Nanobody edits against a thioredoxin-like domain

A surface that mixes charged side chains with hydrophobic ones poses a chemical problem: a binder must cover the greasy parts while making up for the water it strips from the polar ones. The site here offered such a mixture, spread over helix, strand and loop, on a thioredoxin-like fold domain-containing protein from a Candidatus Bathyarchaeota archaeon. The binder was a 112-residue nanobody.

Target sequence: MEEEAVLFVKSEKIEHVEWSMPHHDHWCSAGYRATKTDFVLGEEDRKAVEALEKSGLNYKVIDLTFASAATRLKAKLEGVNTTPTLTYKGRKIKGLQQILNMLTAVANIQQK

Starting nanobody: EVQLVESGGGLVQAGGSLRLSCVASGIHFYVGAMAWYRQPPGNERDWVATIRLEETTYADSVKGRFTVSRDNAKNTLYLQMNSLEPEDTATYYCWDKVYDIWGQGTLVTVSS

In silico complex, binder last:
């Protein structure tokens, strides 16, 4: 029986301040700043996704930054307080190293 | 909020080339698998190519003619299509495994 692993992550907002002068603005003679926003995973979240992809498990990712309020509340009520957090076969594995250890154990079992 | 947008489709003569682009918006660092699929007119959606981490794989029908690549700096997935044949005519979709989302598609028509 194959259960789906669920990995909780949280993207971080990164803002780049760019000095932009695409058109001369005659009612504002000073230049203006344009902010470019990116969302990226922190190193531990990224490594957890990479390890999960290498594991071959059926998985999905819930990025709490983009999740609905209902999903964030449900995760919080289920004890997902930090990321990365993996839920798999009823277990909740918190932290990158513990996730890596669990995935190694699963890979050994799947070899049989 | 995370969206995929394909572009680069159009009409091309048999033997020609096209490069498709798939840009992710809502910016997320690429860490998992992404893929290209295609849906010929009146047919089911077929897998074309996958890129995961540093590995690429291809459907037999496109091996040697198509190349999938990824530009992390531009948050963009590419499909280079060479030696196009009329049977390559289809709407091409990109897919992201991490969020399990699809783009809206870009139409490629190959005429003889």
């Amino acid at each position: 029986m194959e259960e789906e692993a669920v990995l909780f992550v949280k993207s971080e907002k990164i803002e780049h301040v760019e000095w932009s002068m695409p058109h001369h603005d005659h009612w504002c003679s000073a230049g203006y700043r344009a902010t470019k926003t990116d969302f990226v995973l922190g190193e531990e979240d990224r490594k957890a996704v990479e390890a999960l992809e290498k594991s071959g498990l059926n998985y999905k990712v819930i990025d709490l930054t983009f999740a609905s309020a209902a999903t964030r509340l449900k995760a919080k009520l289920e004890g997902v307080n930090t990321t990365p957090t993996l839920t798999y076969k009823g277990r909740k594995i918190k932290g990158l190293q513990q996730i890596l250890n669990m995935l190694t154990a699963v890979a050994n079992i799947q070899q049989k | 909020e995370v969206q995929l947008v394909e572009s680069g489709g159009g009409l091309v003569q048999a033997g020609g080339s096209l490069r498709l682009s798939c840009v992710a918006s809502g910016i997320h660092f690429y860490v998992g698998a992404m893929a290209w699929y295609r849906q010929p007119p009146g047919n089911e959606r077929d897998w074309v190519a996958t890129i995961r981490l540093e590995e690429t794989t291809y459907a037999d029908s496109v091996k040697g003619r198509f190349t999938v690549s990824r530009d992390n700096a531009k948050n963009t997935l590419y499909l280079q299509m060479n030696s196009l044949e009329p049977e390559d005519t289809a709407t091409y979709y990109c897919w992201d495994k991490v969020y399990d989302i699809w783009g809206q598609g870009t139409l490629v028509t190959v005429s003889s």

All structures and binding effects described here were computed, not measured. Residues are numbered sequentially along each chain, without an antibody numbering scheme, and every edit was made to the nanobody. Each design was compared with the parent sequence, meaning the best one up to that point.

The first design made the edit Y30F in CDR1, where Tyr30 had no consistent contact with the target. Predicted affinity increased, and this became the parent sequence. Phe30 had no consistent contact either, although neighboring Val31 now reached target Leu41. Removing the hydroxyl may have helped the loop settle, but the contacts gave no clear explanation.

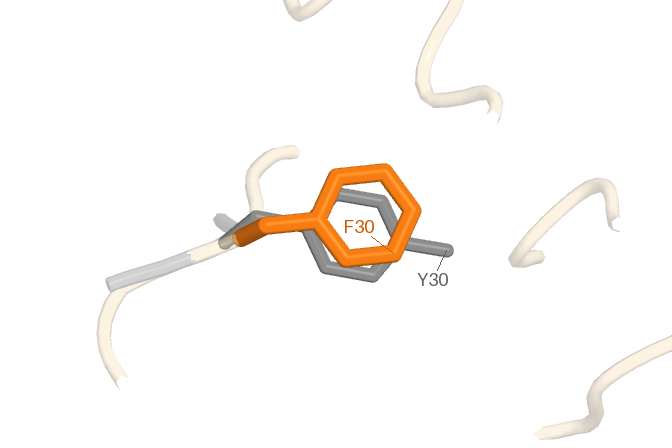
Y30F, with no target residue near enough to draw; close-ups show old side chains in gray, new ones in orange and target residues in blue. In every panel, a dashed line is a polar contact in that particular model; some don't hold up in repeat predictions, and the text doesn't count them.

H28I and V31A were tried together in CDR1. His28 had formed a backbone hydrogen bond with target Phe39, and Val31 had rested against target Leu41, Arg46 and Val49. The prediction was essentially unchanged. Ile28 kept the bond and added contact with target Asp38, while Ala31 reached only Arg46, so gains and losses may have been small or offsetting.

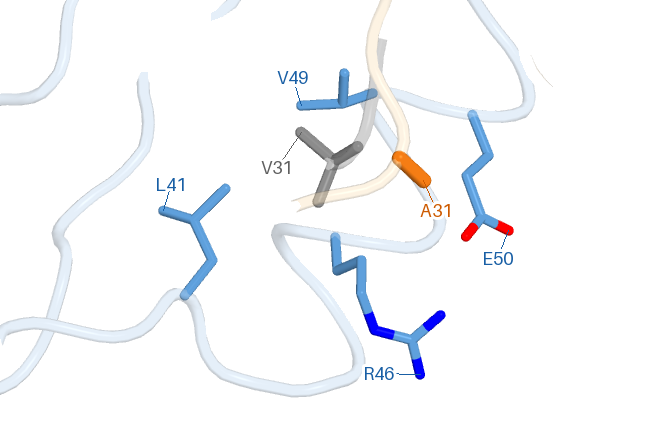
V31A beside target Leu41, Arg46, Val49 and Glu50.

H28I was then made alone, again replacing the histidine bonded to target Phe39. This design was level with the parent by the score. Ile28 touched target Asp38 and retained the bond, while Val31 lost target Leu41. A bond between backbones can survive a change of side chain, which probably explained the tolerance.

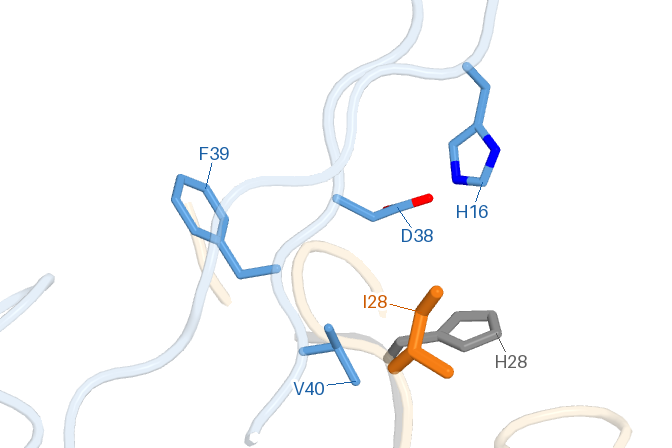
H28I near target His16, Asp38, Phe39 and Val40.

I27S replaced a CDR1 isoleucine that lay against target Phe39. The design was predicted to bind far worse, and no reliable complex emerged. Serine is small and polar, so it likely could not supply the hydrophobic cover that suits an aromatic ring.

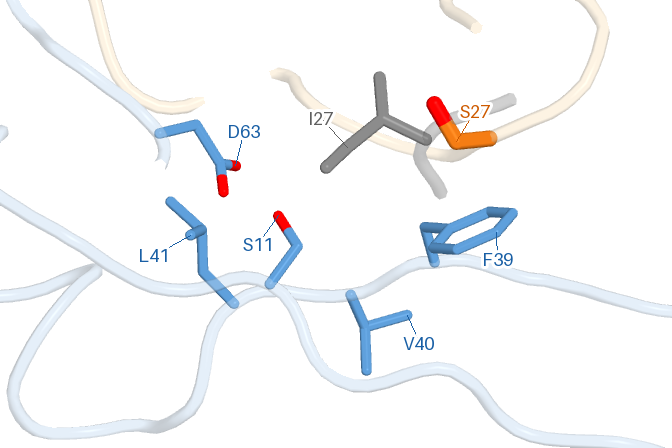
I27S near target Phe39, Val40 and Leu41.

In CDR2, R52Y removed an arginine that leaned on target Glu53 and formed a salt bridge with it. Predicted affinity decreased sharply. The model could not place the nanobody with confidence, plausibly because neutral tyrosine cannot balance the glutamate's charge.

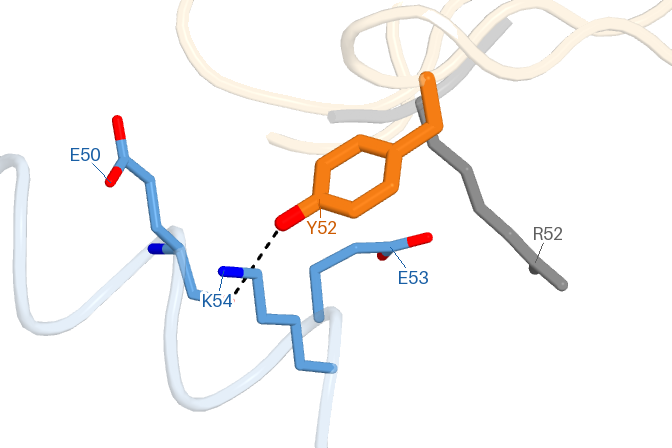
R52Y beside target Glu50, Glu53 and Lys54.

Another design paired H28Q, at the backbone link to target Phe39, with K97N in CDR3. Lys97 had formed a salt bridge with target Glu53 and lain against target Tyr59. The pair came out far behind in the prediction, with no dependable binding arrangement. Losing the lysine's charge and reach seemed the likelier cause, since position 28 had accepted isoleucine, but neither edit was isolated.

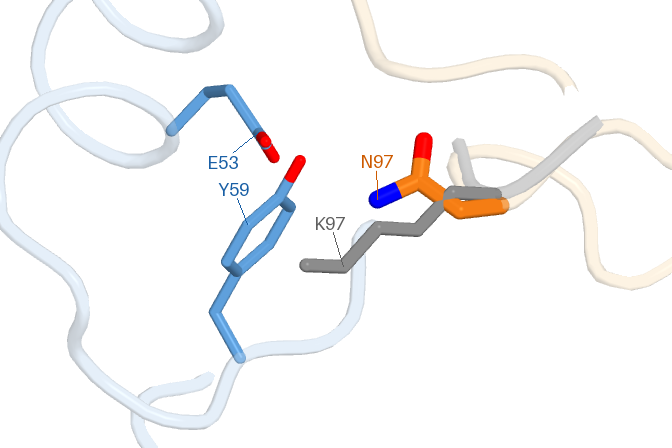
K97N, overlaid on the parent's pose, with target Glu53 and Tyr59.

L53R and K97M came next. Leu53 in CDR2 had covered target Glu50, Glu53 and Lys54 on a helix, and Lys97 had met target Glu53 and Tyr59. The predicted effect was strongly negative, and the binding geometry was uncertain. Methionine kept roughly the lysine's length without its charge, while arginine put a charge where leucine had been; either could have been responsible.

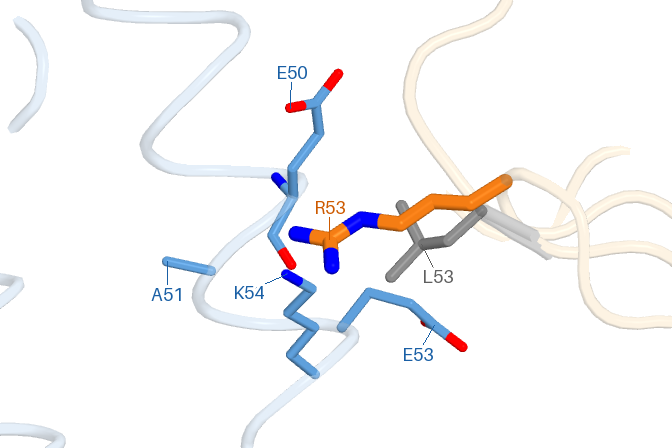
L53R, overlaid on the parent's pose, with target Glu50, Ala51, Glu53 and Lys54.

I27V shortened the side chain lying on target Phe39. Predicted affinity held steady. Val27 still met Phe39 and also touched target Phe66, suggesting that a smaller branched hydrophobe could do what serine had not.

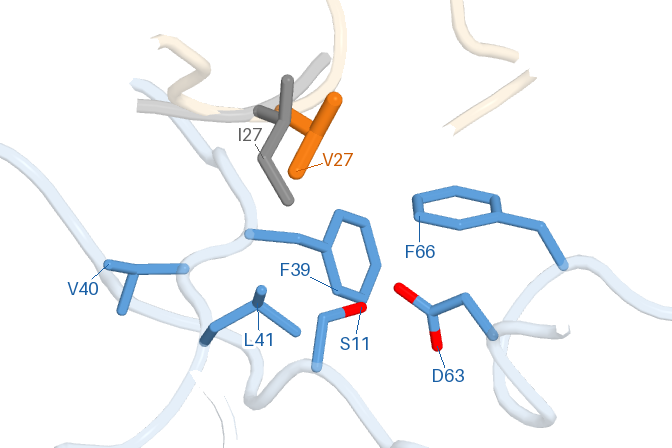
I27V among target Phe39, Val40, Leu41 and Phe66.

G26A and G32V gave side chains to two CDR1 glycines. Gly26 had made a backbone hydrogen bond with target Phe39, while Gly32 had only grazed target Val49 and Tyr59. The design was predicted to bind better and became the parent sequence. Ala26 kept the bond, and Val32 settled against target Val49, Glu50 and Glu53. Binder Phe30 gained target Arg46 and binder Val98 gained target Val49, while Val31 lost its contacts. Filling space beside the helix or stiffening the loop may have helped, though the credit belonged to the pair.

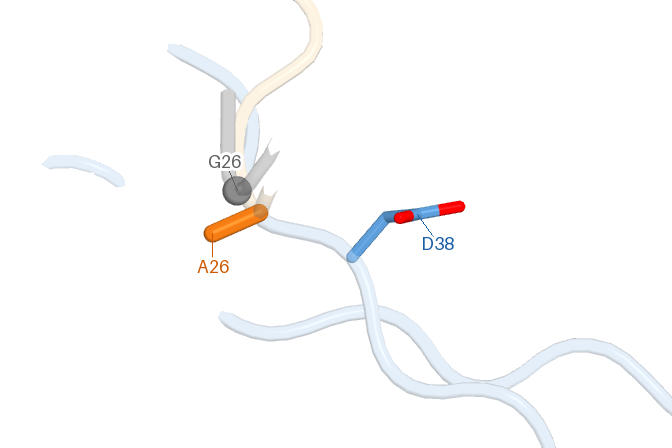
G26A beside target Asp38.

F30L was combined with L53H. Phe30 by now spanned target Leu41, Arg46, Val49 and Glu50, and Leu53 still covered target Glu50, Glu53 and Lys54. This design was inferior by the score. Leu30 reached only Arg46, His53 made no lasting contact, and binder Arg52 no longer packed against Glu53. Reduced coverage of the helix was a likely reason, but the shares of the two edits were unknown.

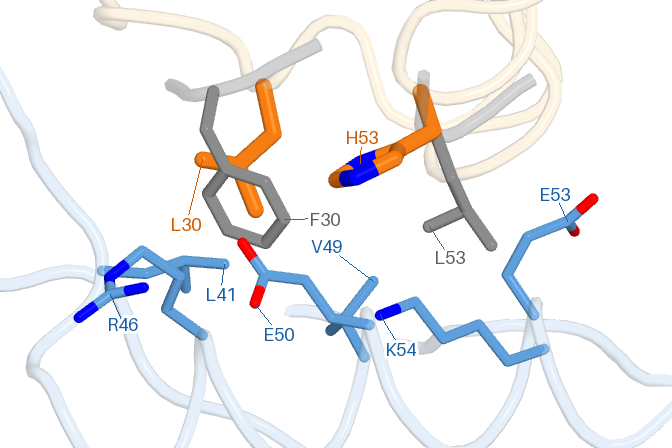
F30L and L53H along target Leu41, Arg46, Val49, Glu50, Glu53 and Lys54.

F30W enlarged the ring over target Leu41, Arg46, Val49 and Glu50. The predicted effect was neutral. Trp30 kept those contacts and added a hydrogen bond to Glu50, which may have done little more than replace a bond to water.

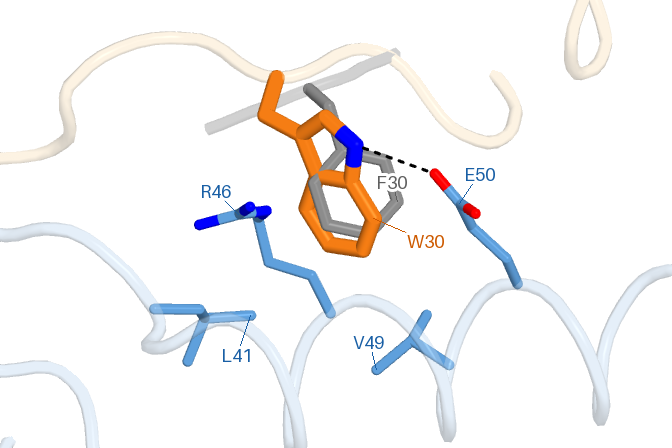
F30W with target Leu41, Arg46, Val49 and Glu50.

R52Y was repeated in the newer parent, where Arg52 still paired with target Glu53. It came out far behind in the prediction and again lacked a trustworthy complex. The remodelled CDR1 apparently could not compensate for losing the arginine.

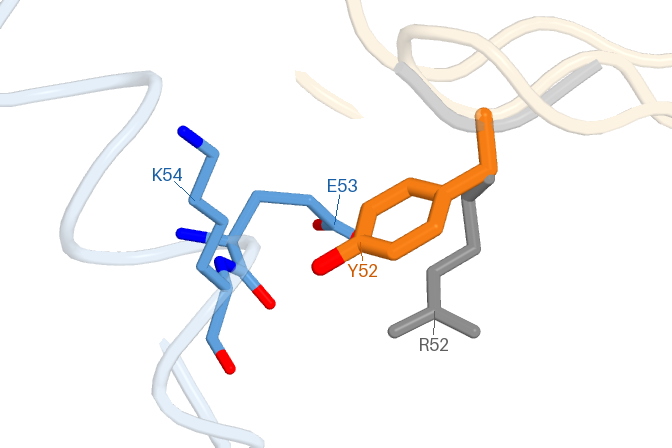
R52Y, overlaid on the parent's pose, with target Glu53 and Lys54.

A26E and I27L altered the two adjacent residues that met target Phe39, Ala26 through its backbone and Ile27 by packing. Predicted binding stayed about the same. Both interactions persisted, consistent with a backbone role at position 26 and a need for aliphatic bulk at 27.

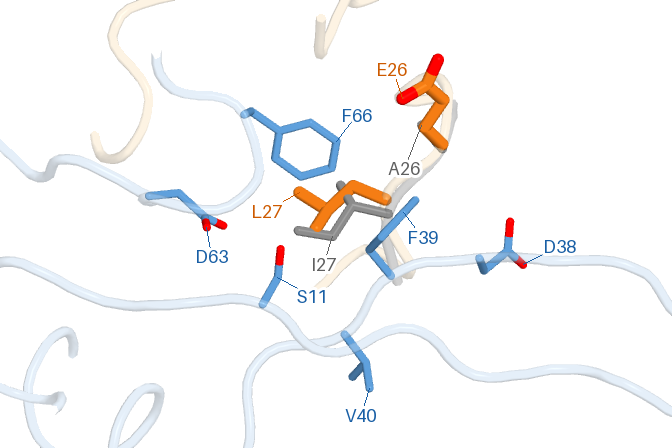
A26E and I27L near target Asp38, Phe39, Val40 and Phe66.

I27F and L53R replaced the isoleucine on target Phe39 and the leucine on target Glu50, Glu53 and Lys54. Predicted affinity decreased greatly. Phe27 only brushed target Phe39 and Phe66. Arg53 formed a salt bridge with Glu50 but left Glu53 and Lys54, and binder Arg52 lost its packing on Glu53. The new charge pair probably could not repay the lost fit, though either edit might have dominated.

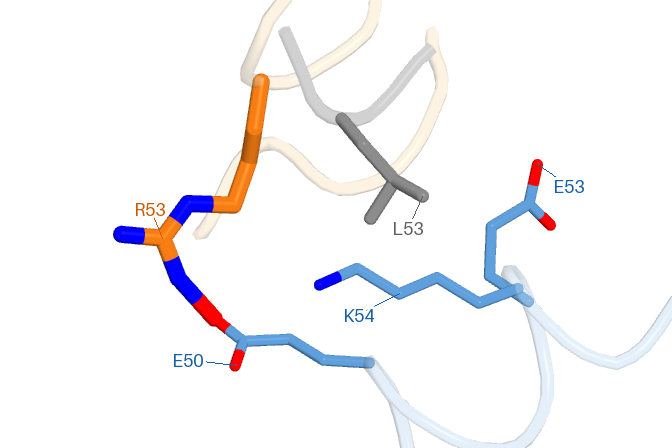
L53R beside target Glu50, Glu53 and Lys54.

H28I was paired with F30N. His28 now touched target Asp38 as well as bonding to Phe39, and Phe30 covered target Leu41, Arg46, Val49 and Glu50. The design tied with the parent in the prediction. Ile28 kept the histidine's contacts, while Asn30 retained only Arg46. Broad coverage from position 30 thus seemed dispensable, which cast more suspicion on L53H in the earlier F30L design.

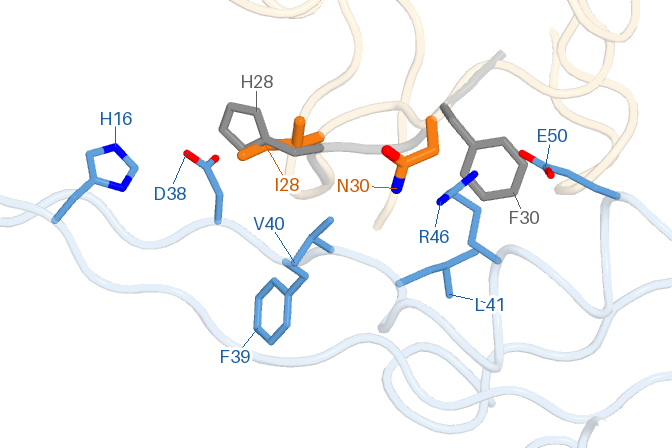
H28I and F30N near target Asp38, Phe39, Leu41, Arg46 and Glu50.

A33R lengthened a CDR1 residue that had scarcely reached target Glu53. Predicted affinity increased, and the edit was kept. Arg33 lay against Glu53 and formed a salt bridge with it. Binder Lys97 gave up its own bridge to Glu53 and hydrogen-bonded to the backbone of target Tyr59, while binder Val98 lost target Val49. The arginine may have served the glutamate better while freeing the lysine for another partner.

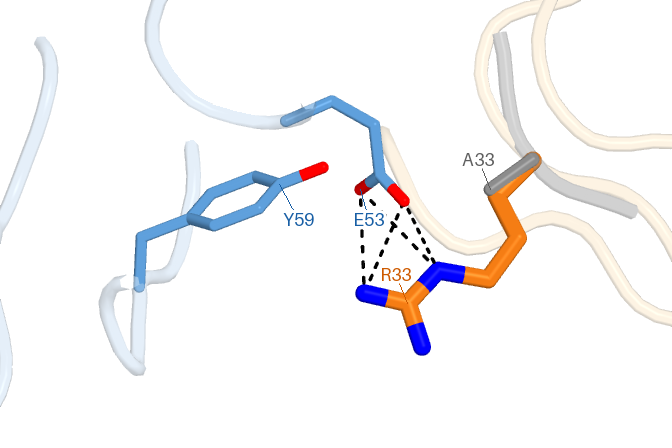
A33R with target Glu53 and Tyr59.

That design was the best overall, carrying G26A, Y30F, G32V and A33R. It was predicted to bind far better than the starting nanobody, with a confidently modelled interface.

Final nanobody: EVQLVESGGGLVQAGGSLRLSCVASAIHFFVVRMAWYRQPPGNERDWVATIRLEETTYADSVKGRFTVSRDNAKNTLYLQMNSLEPEDTATYYCWDKVYDIWGQGTLVTVSS

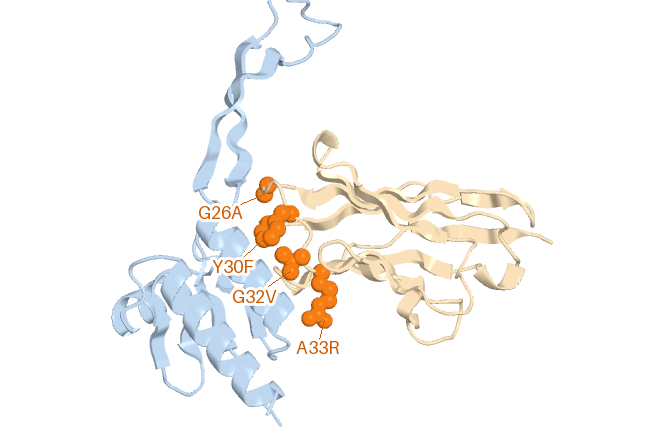
The final complex, with the target in pale blue, the nanobody in pale orange and the changed side chains as orange spheres.

The predictions favored positive charge around target Glu53, supplied by binder Arg33 and Arg52, with Lys97 nearby at target Tyr59. They also favored an aliphatic side chain at binder position 27 against target Phe39, whether isoleucine, valine or leucine, and leucine at 53 across the target helix. Binder positions 26 and 28 held Phe39 through their backbones and tolerated different side chains. Ala26 and Val32 were favored as a pair over glycines, and phenylalanine was preferred to tyrosine at 30, an otherwise fairly permissive position. Binder Val2, Val98 and Tyr99 met target Phe66, Val61 and Asp63, respectively, but were never varied. The edits to avoid, by these predictions, were serine at 27 and tyrosine at 52. Phenylalanine at 27 and replacements of Leu53 or Lys97 also appeared only in designs that fell behind, although always alongside another edit.